Engineer: The target is a bacterial MEDS domain-containing protein: MHTTRQVTVDLGISDEHVAVSDHVAYFWETEEQFADAVRFLEVGFRGADHGVVFGHPDANAKVLSILKSHGFDHEKLGTDGRLTVLGGKPSGDDMLTEVGGAFQHAIDGGAPLVRLLGNLGWGHRDWPTDLDILEFESKVTGACRSFPCVVVCMYDYTQLSGRIVVHGAYETHPLTVCGNVLRENPHHLAIDTFLAKVEKARAEKVA

The starting nanobody is: EVQLVESGGGLVQAGGSLRLSCVASGITVEDSLLAWYRQPPGNERDWVATIVGDKTFYADSVKGRFTVSRDNAKNTLYLQMNSLEPEDTATYYCWDYYEQIWGQGTLVTVSS

A model of the two together, with the target as the first chain:
Amino acid sequence: MHTTRQVTVDLGISDEHVAVSDHVAYFWETEEQFADAVRFLEVGFRGADHGVVFGHPDANAKVLSILKSHGFDHEKLGTDGRLTVLGGKPSGDDMLTEVGGAFQHAIDGGAPLVRLLGNLGWGHRDWPTDLDILEFESKVTGACRSFPCVVVCMYDYTQLSGRIVVHGAYETHPLTVCGNVLRENPHHLAIDTFLAKVEKARAEKVA
Amino acid sequence: EVQLVESGGGLVQAGGSLRLSCVASGITVEDSLLAWYRQPPGNERDWVATIVGDKTFYADSVKGRFTVSRDNAKNTLYLQMNSLEPEDTATYYCWDYYEQIWGQGTLVTVSS
């Protein structure tokens, strides 16, 4: 008997599926919705996928705590080479380099797919600036095409400013999830167009 | 029931070419995420290339030299390897993501 299989991967959130190399903005407002987003990593751990938790230390700790409460031993996953936990860096380029290195290392180690769940730490004083994070988000979309991966970036849309939601989520992500519904995002800008906006914003701050 | 069978390995001089094949049964290559890995003698398995839908991905060490492709009618995955180097010596495996199945491997030896 011939079995037909999907060319897409299970997002682990509300039965949605995405393509390899997709970059998704996930909007949440409740603790239940935050925990639901962590299932994106869990579905990968049930297979052979590598998980990357990338973000601000407080958010990373929250993701790891939820994994543990859902029965996933993140310490063992780490020692088994199945999970990487990364923080922010001084610039968008440094963050991208660190993420790319982790993806390459995981894939070289035998992972067929890498799943990154990100909580980027918008607005924190001891953290990369919002402009650095905007640059990162835009460049991640392009970088996803170089690896067999899926990237989900989480946005607390009740606490983040409208500027961050528009420019950080809608303008840099081809796909969004809100209310457990996956949509193509018509407001997504081409990478070069968005990066030109970031360069202009940086120049205006200097001047 | 699901099987991947590699072939096409052998001994080749540096600078030469080989084409590896992976014949699939029990799955449809058109609908699958498939990858090539290699295991150099005495070393761990390294990722080489992935194909899914119309997208392909390559490890930096093989970009521009190796091409992954498939023939849906023959249900076969290919790896065309050009400009071979001694460092490419390894047992090459195909891999199916969804069933998480490996083939038996085919040995490629590149002599200097």

How does it sit?

Analyst: All structures and binding outcomes here are computed, not measured. Numbering runs sequentially along each chain, not by an antibody scheme. The binder's CDR2 covers target Val20, with its Phe57 also against the target's 145–148 stretch. In CDR3, Trp95 and Tyr97 rest on target Pro112, and Tyr97 hydrogen-bonds to target Asp49. CDR1's Asp31 meets target Arg5, while framework Tyr37 and Trp47 lie near the target's Gly110 and Ile107. This is our first working design.

Engineer: CDR1's Glu30 has no steady target contact. Is the E30D mutant a weaker or stronger partner?

Analyst: Apparently neither, as modelled. Asp30 grazes target Val7 and binder Ser32 gains a hydrogen bond to target Arg5, but not to any clear benefit.

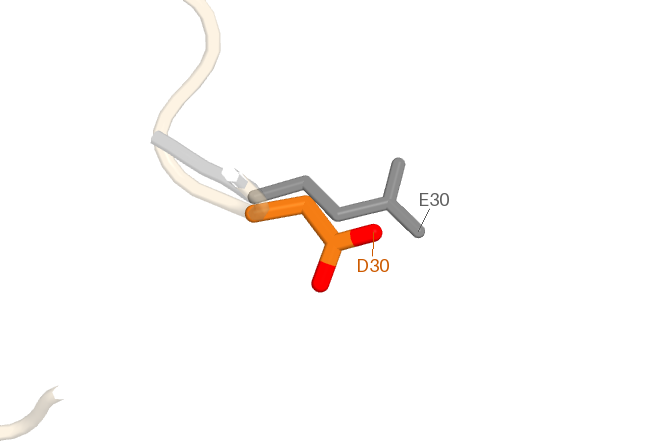
E30D, with no target residue close enough to draw; close-ups show the old side chain gray, the new orange and target residues blue. Each close-up shows one of several predicted models, with close polar atoms joined by dashes; some don't hold up in repeat predictions, and the text doesn't count them.

Engineer: Leu33, in CDR1, brushes target Val20. Rate L33N as a modification.

Analyst: Most likely very harmful to predicted binding. No reliable pose emerges. A polar amide probably suits the neighboring valine poorly.

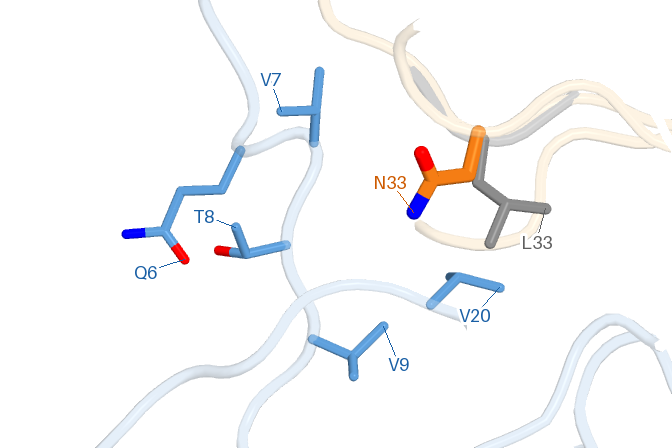
L33N on the earlier pose, near target Val7, Val9 and Val20.

Engineer: CDR3's Gln100 lightly touches target Gly47 and Ala48. If Q100Y were the only difference, would binding remain the same?

Analyst: No, it is predicted to decrease, and the placement becomes uncertain. Glutamine's flexible amide may suit that target loop better than a ring.

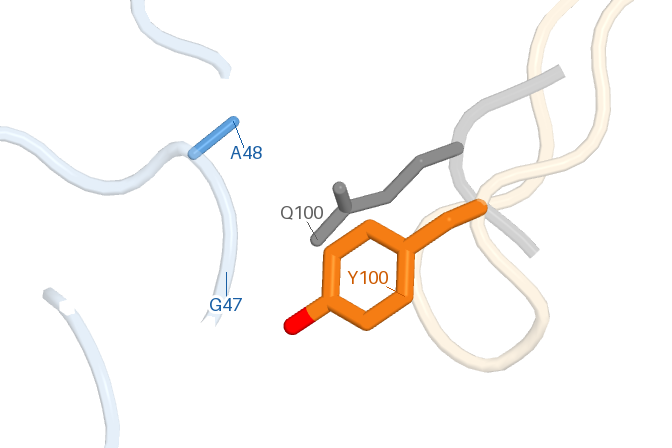
Q100Y beside target Gly47 and Ala48.

Engineer: Back at Leu33, on the edge of target Val20, how's binding affected by L33S?

Analyst: Very negatively, in the prediction, with no dependable pose. Like asparagine, serine is smaller and more polar, suggesting this spot needs hydrophobic bulk.

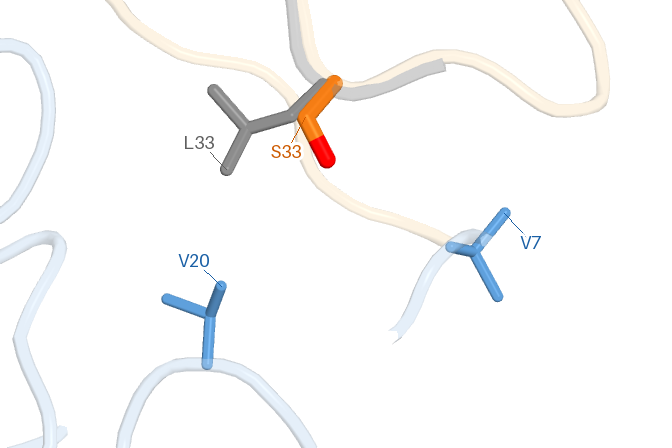
L33S on the earlier pose, near target Val7 and Val20.

Engineer: CDR1's Gly26 makes no stable contact. How would G26F change engagement with the target?

Analyst: It leaves predicted engagement about unchanged. The ring finds no lasting partner either.

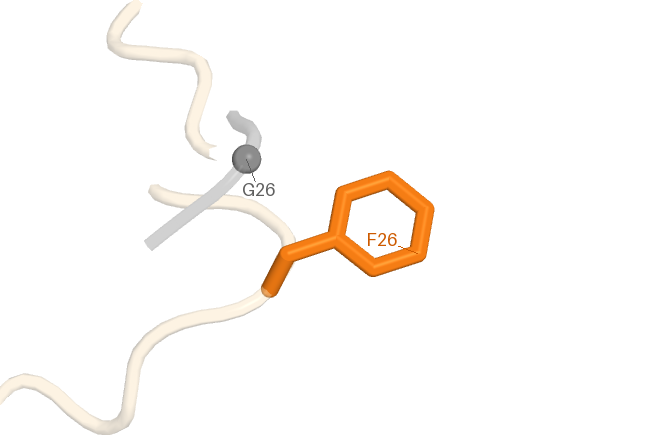
G26F, with no target residue close enough to draw.

Engineer: CDR2's Thr50 just reaches target Pro148. I was wondering whether T50F makes this a weaker binder.

Analyst: Not weaker, just about equivalent as computed. Phe50 does settle against the proline, but an added contact need not bring an advantage.

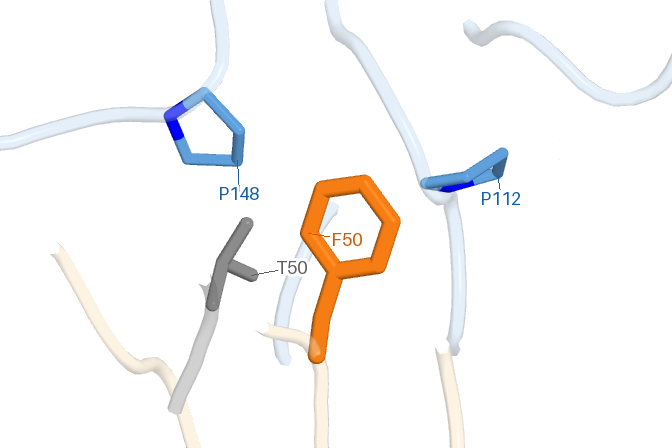
T50F near target Pro112 and Pro148.

Engineer: Gln100 skims target Gly47 and Ala48. Is Q100L a weaker or stronger partner?

Analyst: Much weaker, it appears from the prediction, and without a trustworthy pose. Leucine and tyrosine both remove the amide, which may matter more than its light contacts suggest.

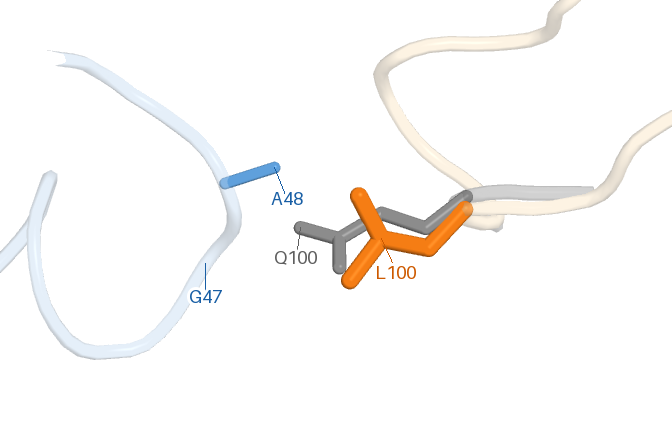
Q100L on the earlier pose, beside target Gly47 and Ala48.

Engineer: CDR1's Ile27 has no consistent target contact. Rate I27Y.

Analyst: Very harmful, the modelling suggests, leaving the pose unresolved. The contacts don't explain this; perhaps isoleucine supports the loop's shape.

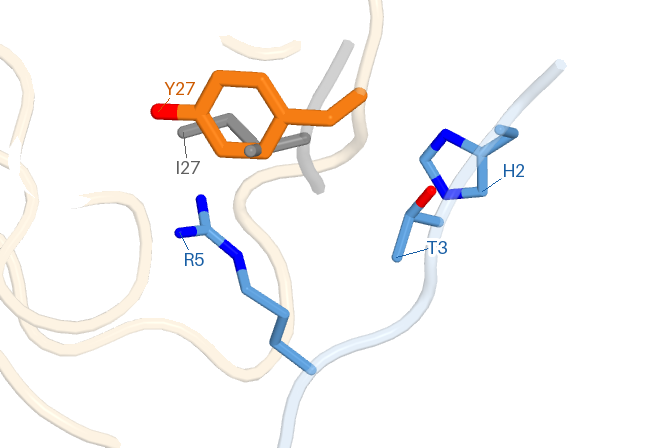
I27Y on the earlier pose, near target His2, Thr3 and Arg5.

Engineer: CDR2's Lys55 hydrogen-bonds to the backbone of target Val20. With K55Q alone, would binding stay the same?

Analyst: No, it is expected to fall, and no convincing pose remains. Shorter, uncharged glutamine may be a poorer partner for that backbone.

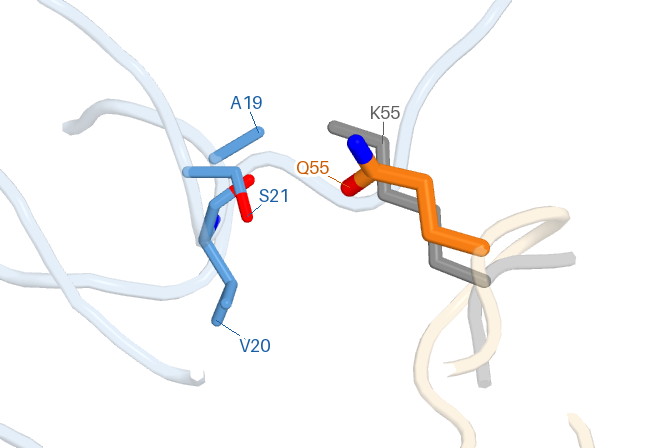
K55Q near target Ala19, Val20 and Ser21.

Engineer: CDR3's Tyr98 has no steady hold on the target. How's binding affected by Y98H?

Analyst: Positively, by prediction. His98 lies against target Thr8 and hydrogen-bonds to its backbone. The pose shifts, and binder Val52 loses contact with target Val7. The smaller ring probably places a nitrogen where the backbone can use it. This becomes the working design.

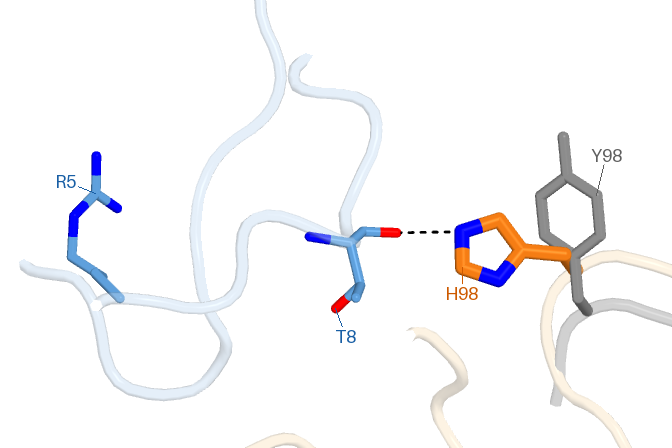
Y98H near target Arg5 and Thr8.

Engineer: CDR1's Asp31 now grazes target Gln6 and Thr8. How would D31N change engagement?

Analyst: It greatly weakens predicted engagement, leaving no reliable pose. The shapes are similar, so the lost charge may matter, though those faint contacts don't show why.

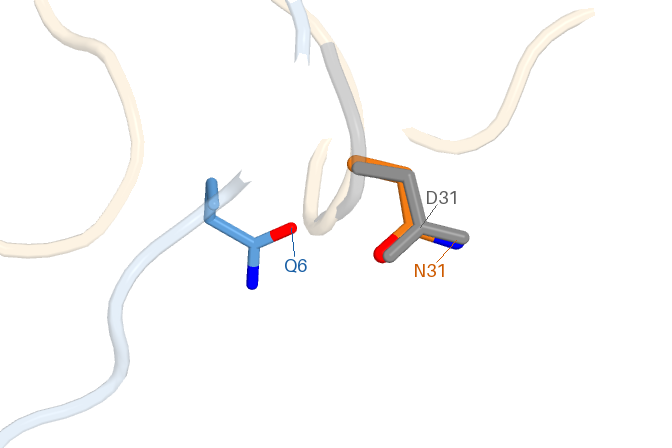
D31N beside target Gln6.

Engineer: CDR2's Gly53 brushes target Gln6. Might you tell me whether G53L weakens the binder?

Analyst: Not weaker, roughly equivalent in the prediction. Leu53 only skims target Val20 and Ser21, and the pose moves. Binder Trp47 and Phe57 gain packing on target Gly110 and Ile107, respectively, while binder Tyr37 loses its hold on Gly110 and Lys55 its backbone bond. These changes may cancel out.

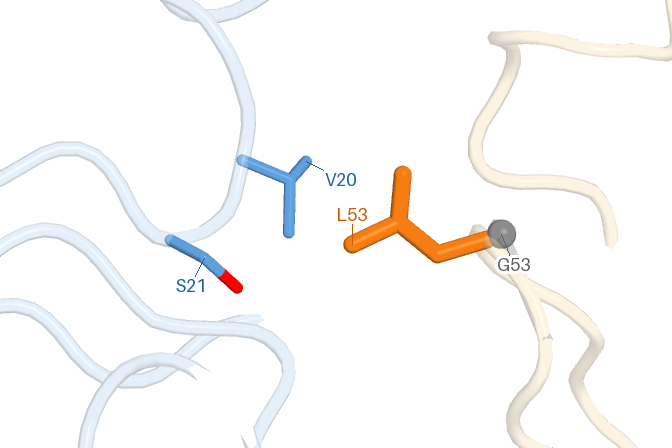
G53L near target Val20 and Ser21, with the old binder laid onto the new pose.

Engineer: In the working design, Tyr97 hydrogen-bonds to target Asp49 and Arg115 and rests against Asp49, Pro112 and Leu113. Is Y97F a weaker or stronger partner?

Analyst: Far weaker, as modelled, with no credible pose. Only the hydroxyl is removed, so its bonds to those charged residues probably anchor CDR3.

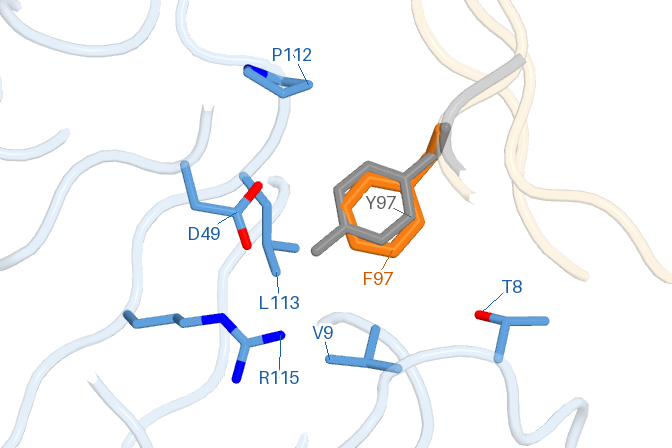
Y97F on the earlier pose, near target Asp49, Pro112, Leu113 and Arg115.

Engineer: Leu33 still makes only slight contact with target Val20. Rate L33F.

Analyst: Most likely highly beneficial, with a large predicted gain. Phe33 packs against target Val9, Val20 and Leu113. It seems to fill a hydrophobic patch that leucine hardly reaches and that asparagine and serine suit poorly. It joins Y98H in the working design.

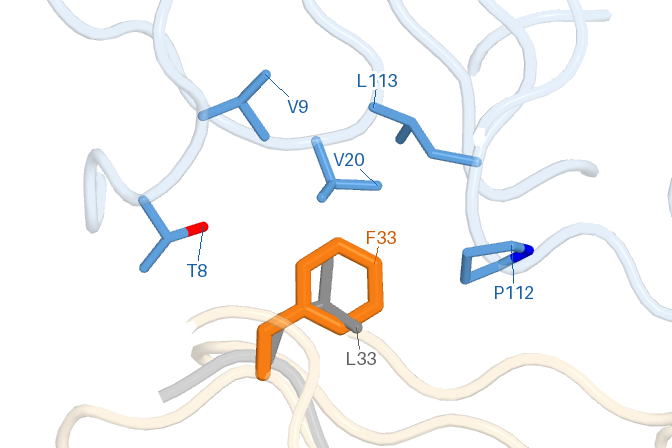
L33F among target Val9, Val20 and Leu113.

Engineer: Gly53 is just touching target Gln6. If G53E were the only difference from the working design, would binding remain the same?

Analyst: No, it is predicted to increase. Glu53 lies against target Gln6, Thr8, Ala19 and Val20, hydrogen-bonding to the backbones of Thr8 and Val20 and to Thr8's side chain. Binder Lys55 trades its bond to Val20 for packing. The carboxylate probably bridges two target loops through bonds leucine's side chain cannot make. The working design keeps this replacement too.

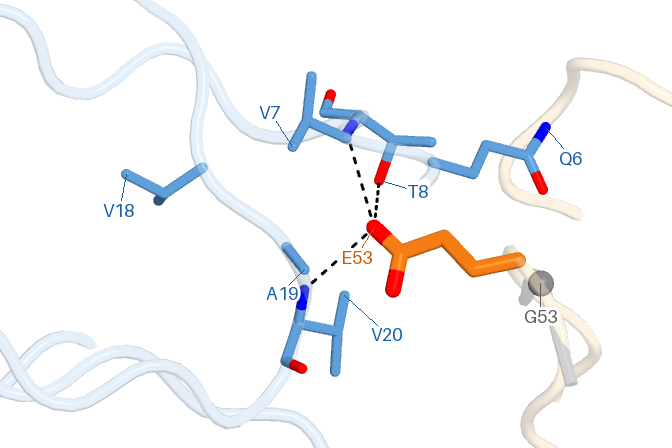
G53E among target Gln6, Thr8, Ala19 and Val20.

Engineer: Trp95 rests on target Pro112. How's binding affected by W95F?

Analyst: Very negatively, as computed, and the pose is no longer dependable. A single ring may cover the proline less well than the broad indole.

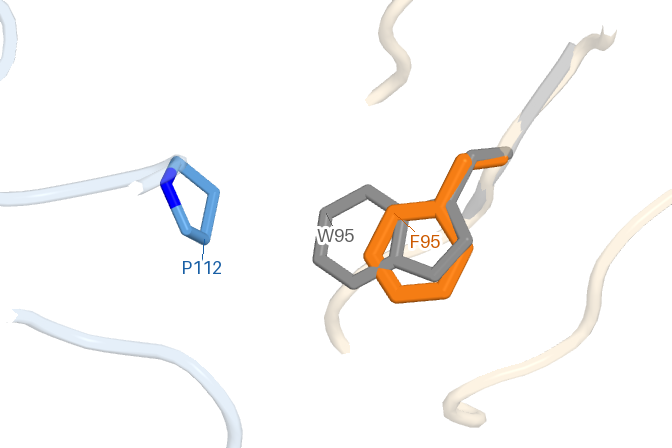
W95F on the earlier pose, beside target Pro112.

Engineer: Lys55 now lies against target Val20. How would K55R change engagement?

Analyst: It leaves predicted engagement essentially unchanged, so lysine stays. Arg55 hydrogen-bonds to target Ser21 and the backbones of Val20 and Arg145, and packs against Arg145. Given glutamine's earlier loss, a long, positive side chain may count for more than extra bonds.

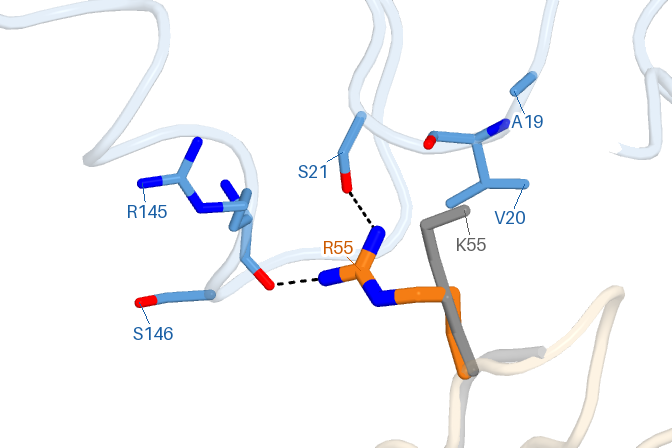
K55R near target Val20, Ser21 and Arg145.

Engineer: Tyr97 still bonds to target Asp49 and Arg115, beside Pro112 and Leu113. I was wondering whether Y97W makes a weaker binder.

Analyst: Yes, a much weaker one by prediction, with no settled pose. Like phenylalanine, tryptophan lacks the hydroxyl, and a larger ring apparently cannot compensate.

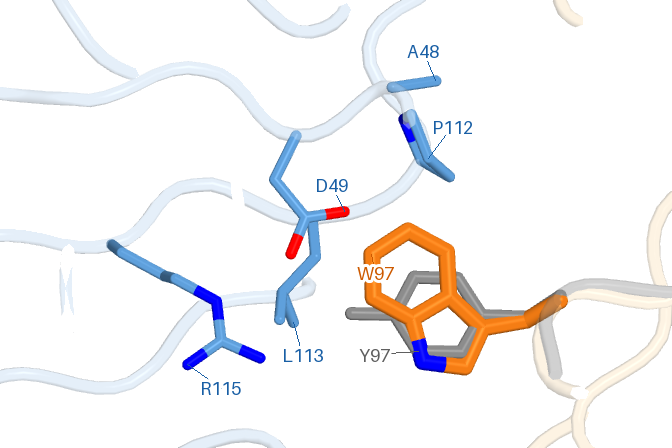
Y97W on the earlier pose, near target Asp49, Pro112, Leu113 and Arg115.

Engineer: Which design comes out best overall?

Analyst: The one carrying Y98H, L33F and G53E. It has a confidently modelled interface and is predicted to bind far better than the start: EVQLVESGGGLVQAGGSLRLSCVASGITVEDSFLAWYRQPPGNERDWVATIVEDKTFYADSVKGRFTVSRDNAKNTLYLQMNSLEPEDTATYYCWDYHEQIWGQGTLVTVSS

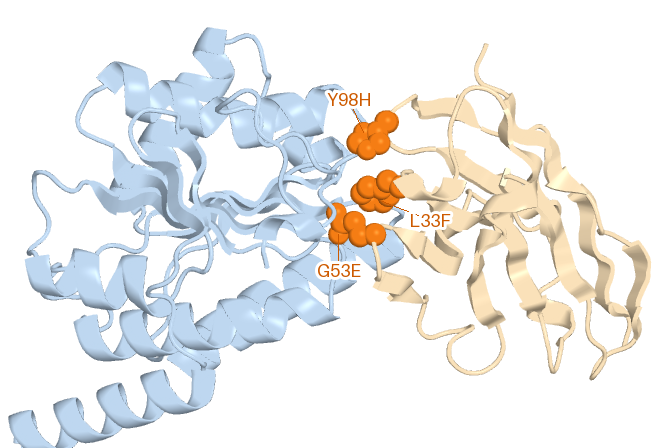
The final complex, with the target pale blue, the binder pale orange and the replaced side chains as orange spheres.

Engineer: What does this target want from a binder?

Analyst: The predictions favor hydrophobic cover for the target's Val20, Leu113 and Pro112, supplied by phenylalanine at binder position 33 and tryptophan at 95. They also favor well-placed polar groups: tyrosine at 97 for target Asp49 and Arg115, glutamate at 53 for target Thr8 and Val20, and histidine at 98 for Thr8's backbone. Binder position 55 accepts lysine or arginine. The binder's Tyr37, Trp47, Val52 and Phe57 add packing, though no replacements test them.

The same predictions argue against small polar residues at binder position 33, losing the hydroxyl at 97, shrinking the ring at 95 or putting glutamine at 55. Binder Ile27, Asp31 and Gln100 also look best kept, since the replacements tried there lower predicted binding even though these residues touch the target little or not at all.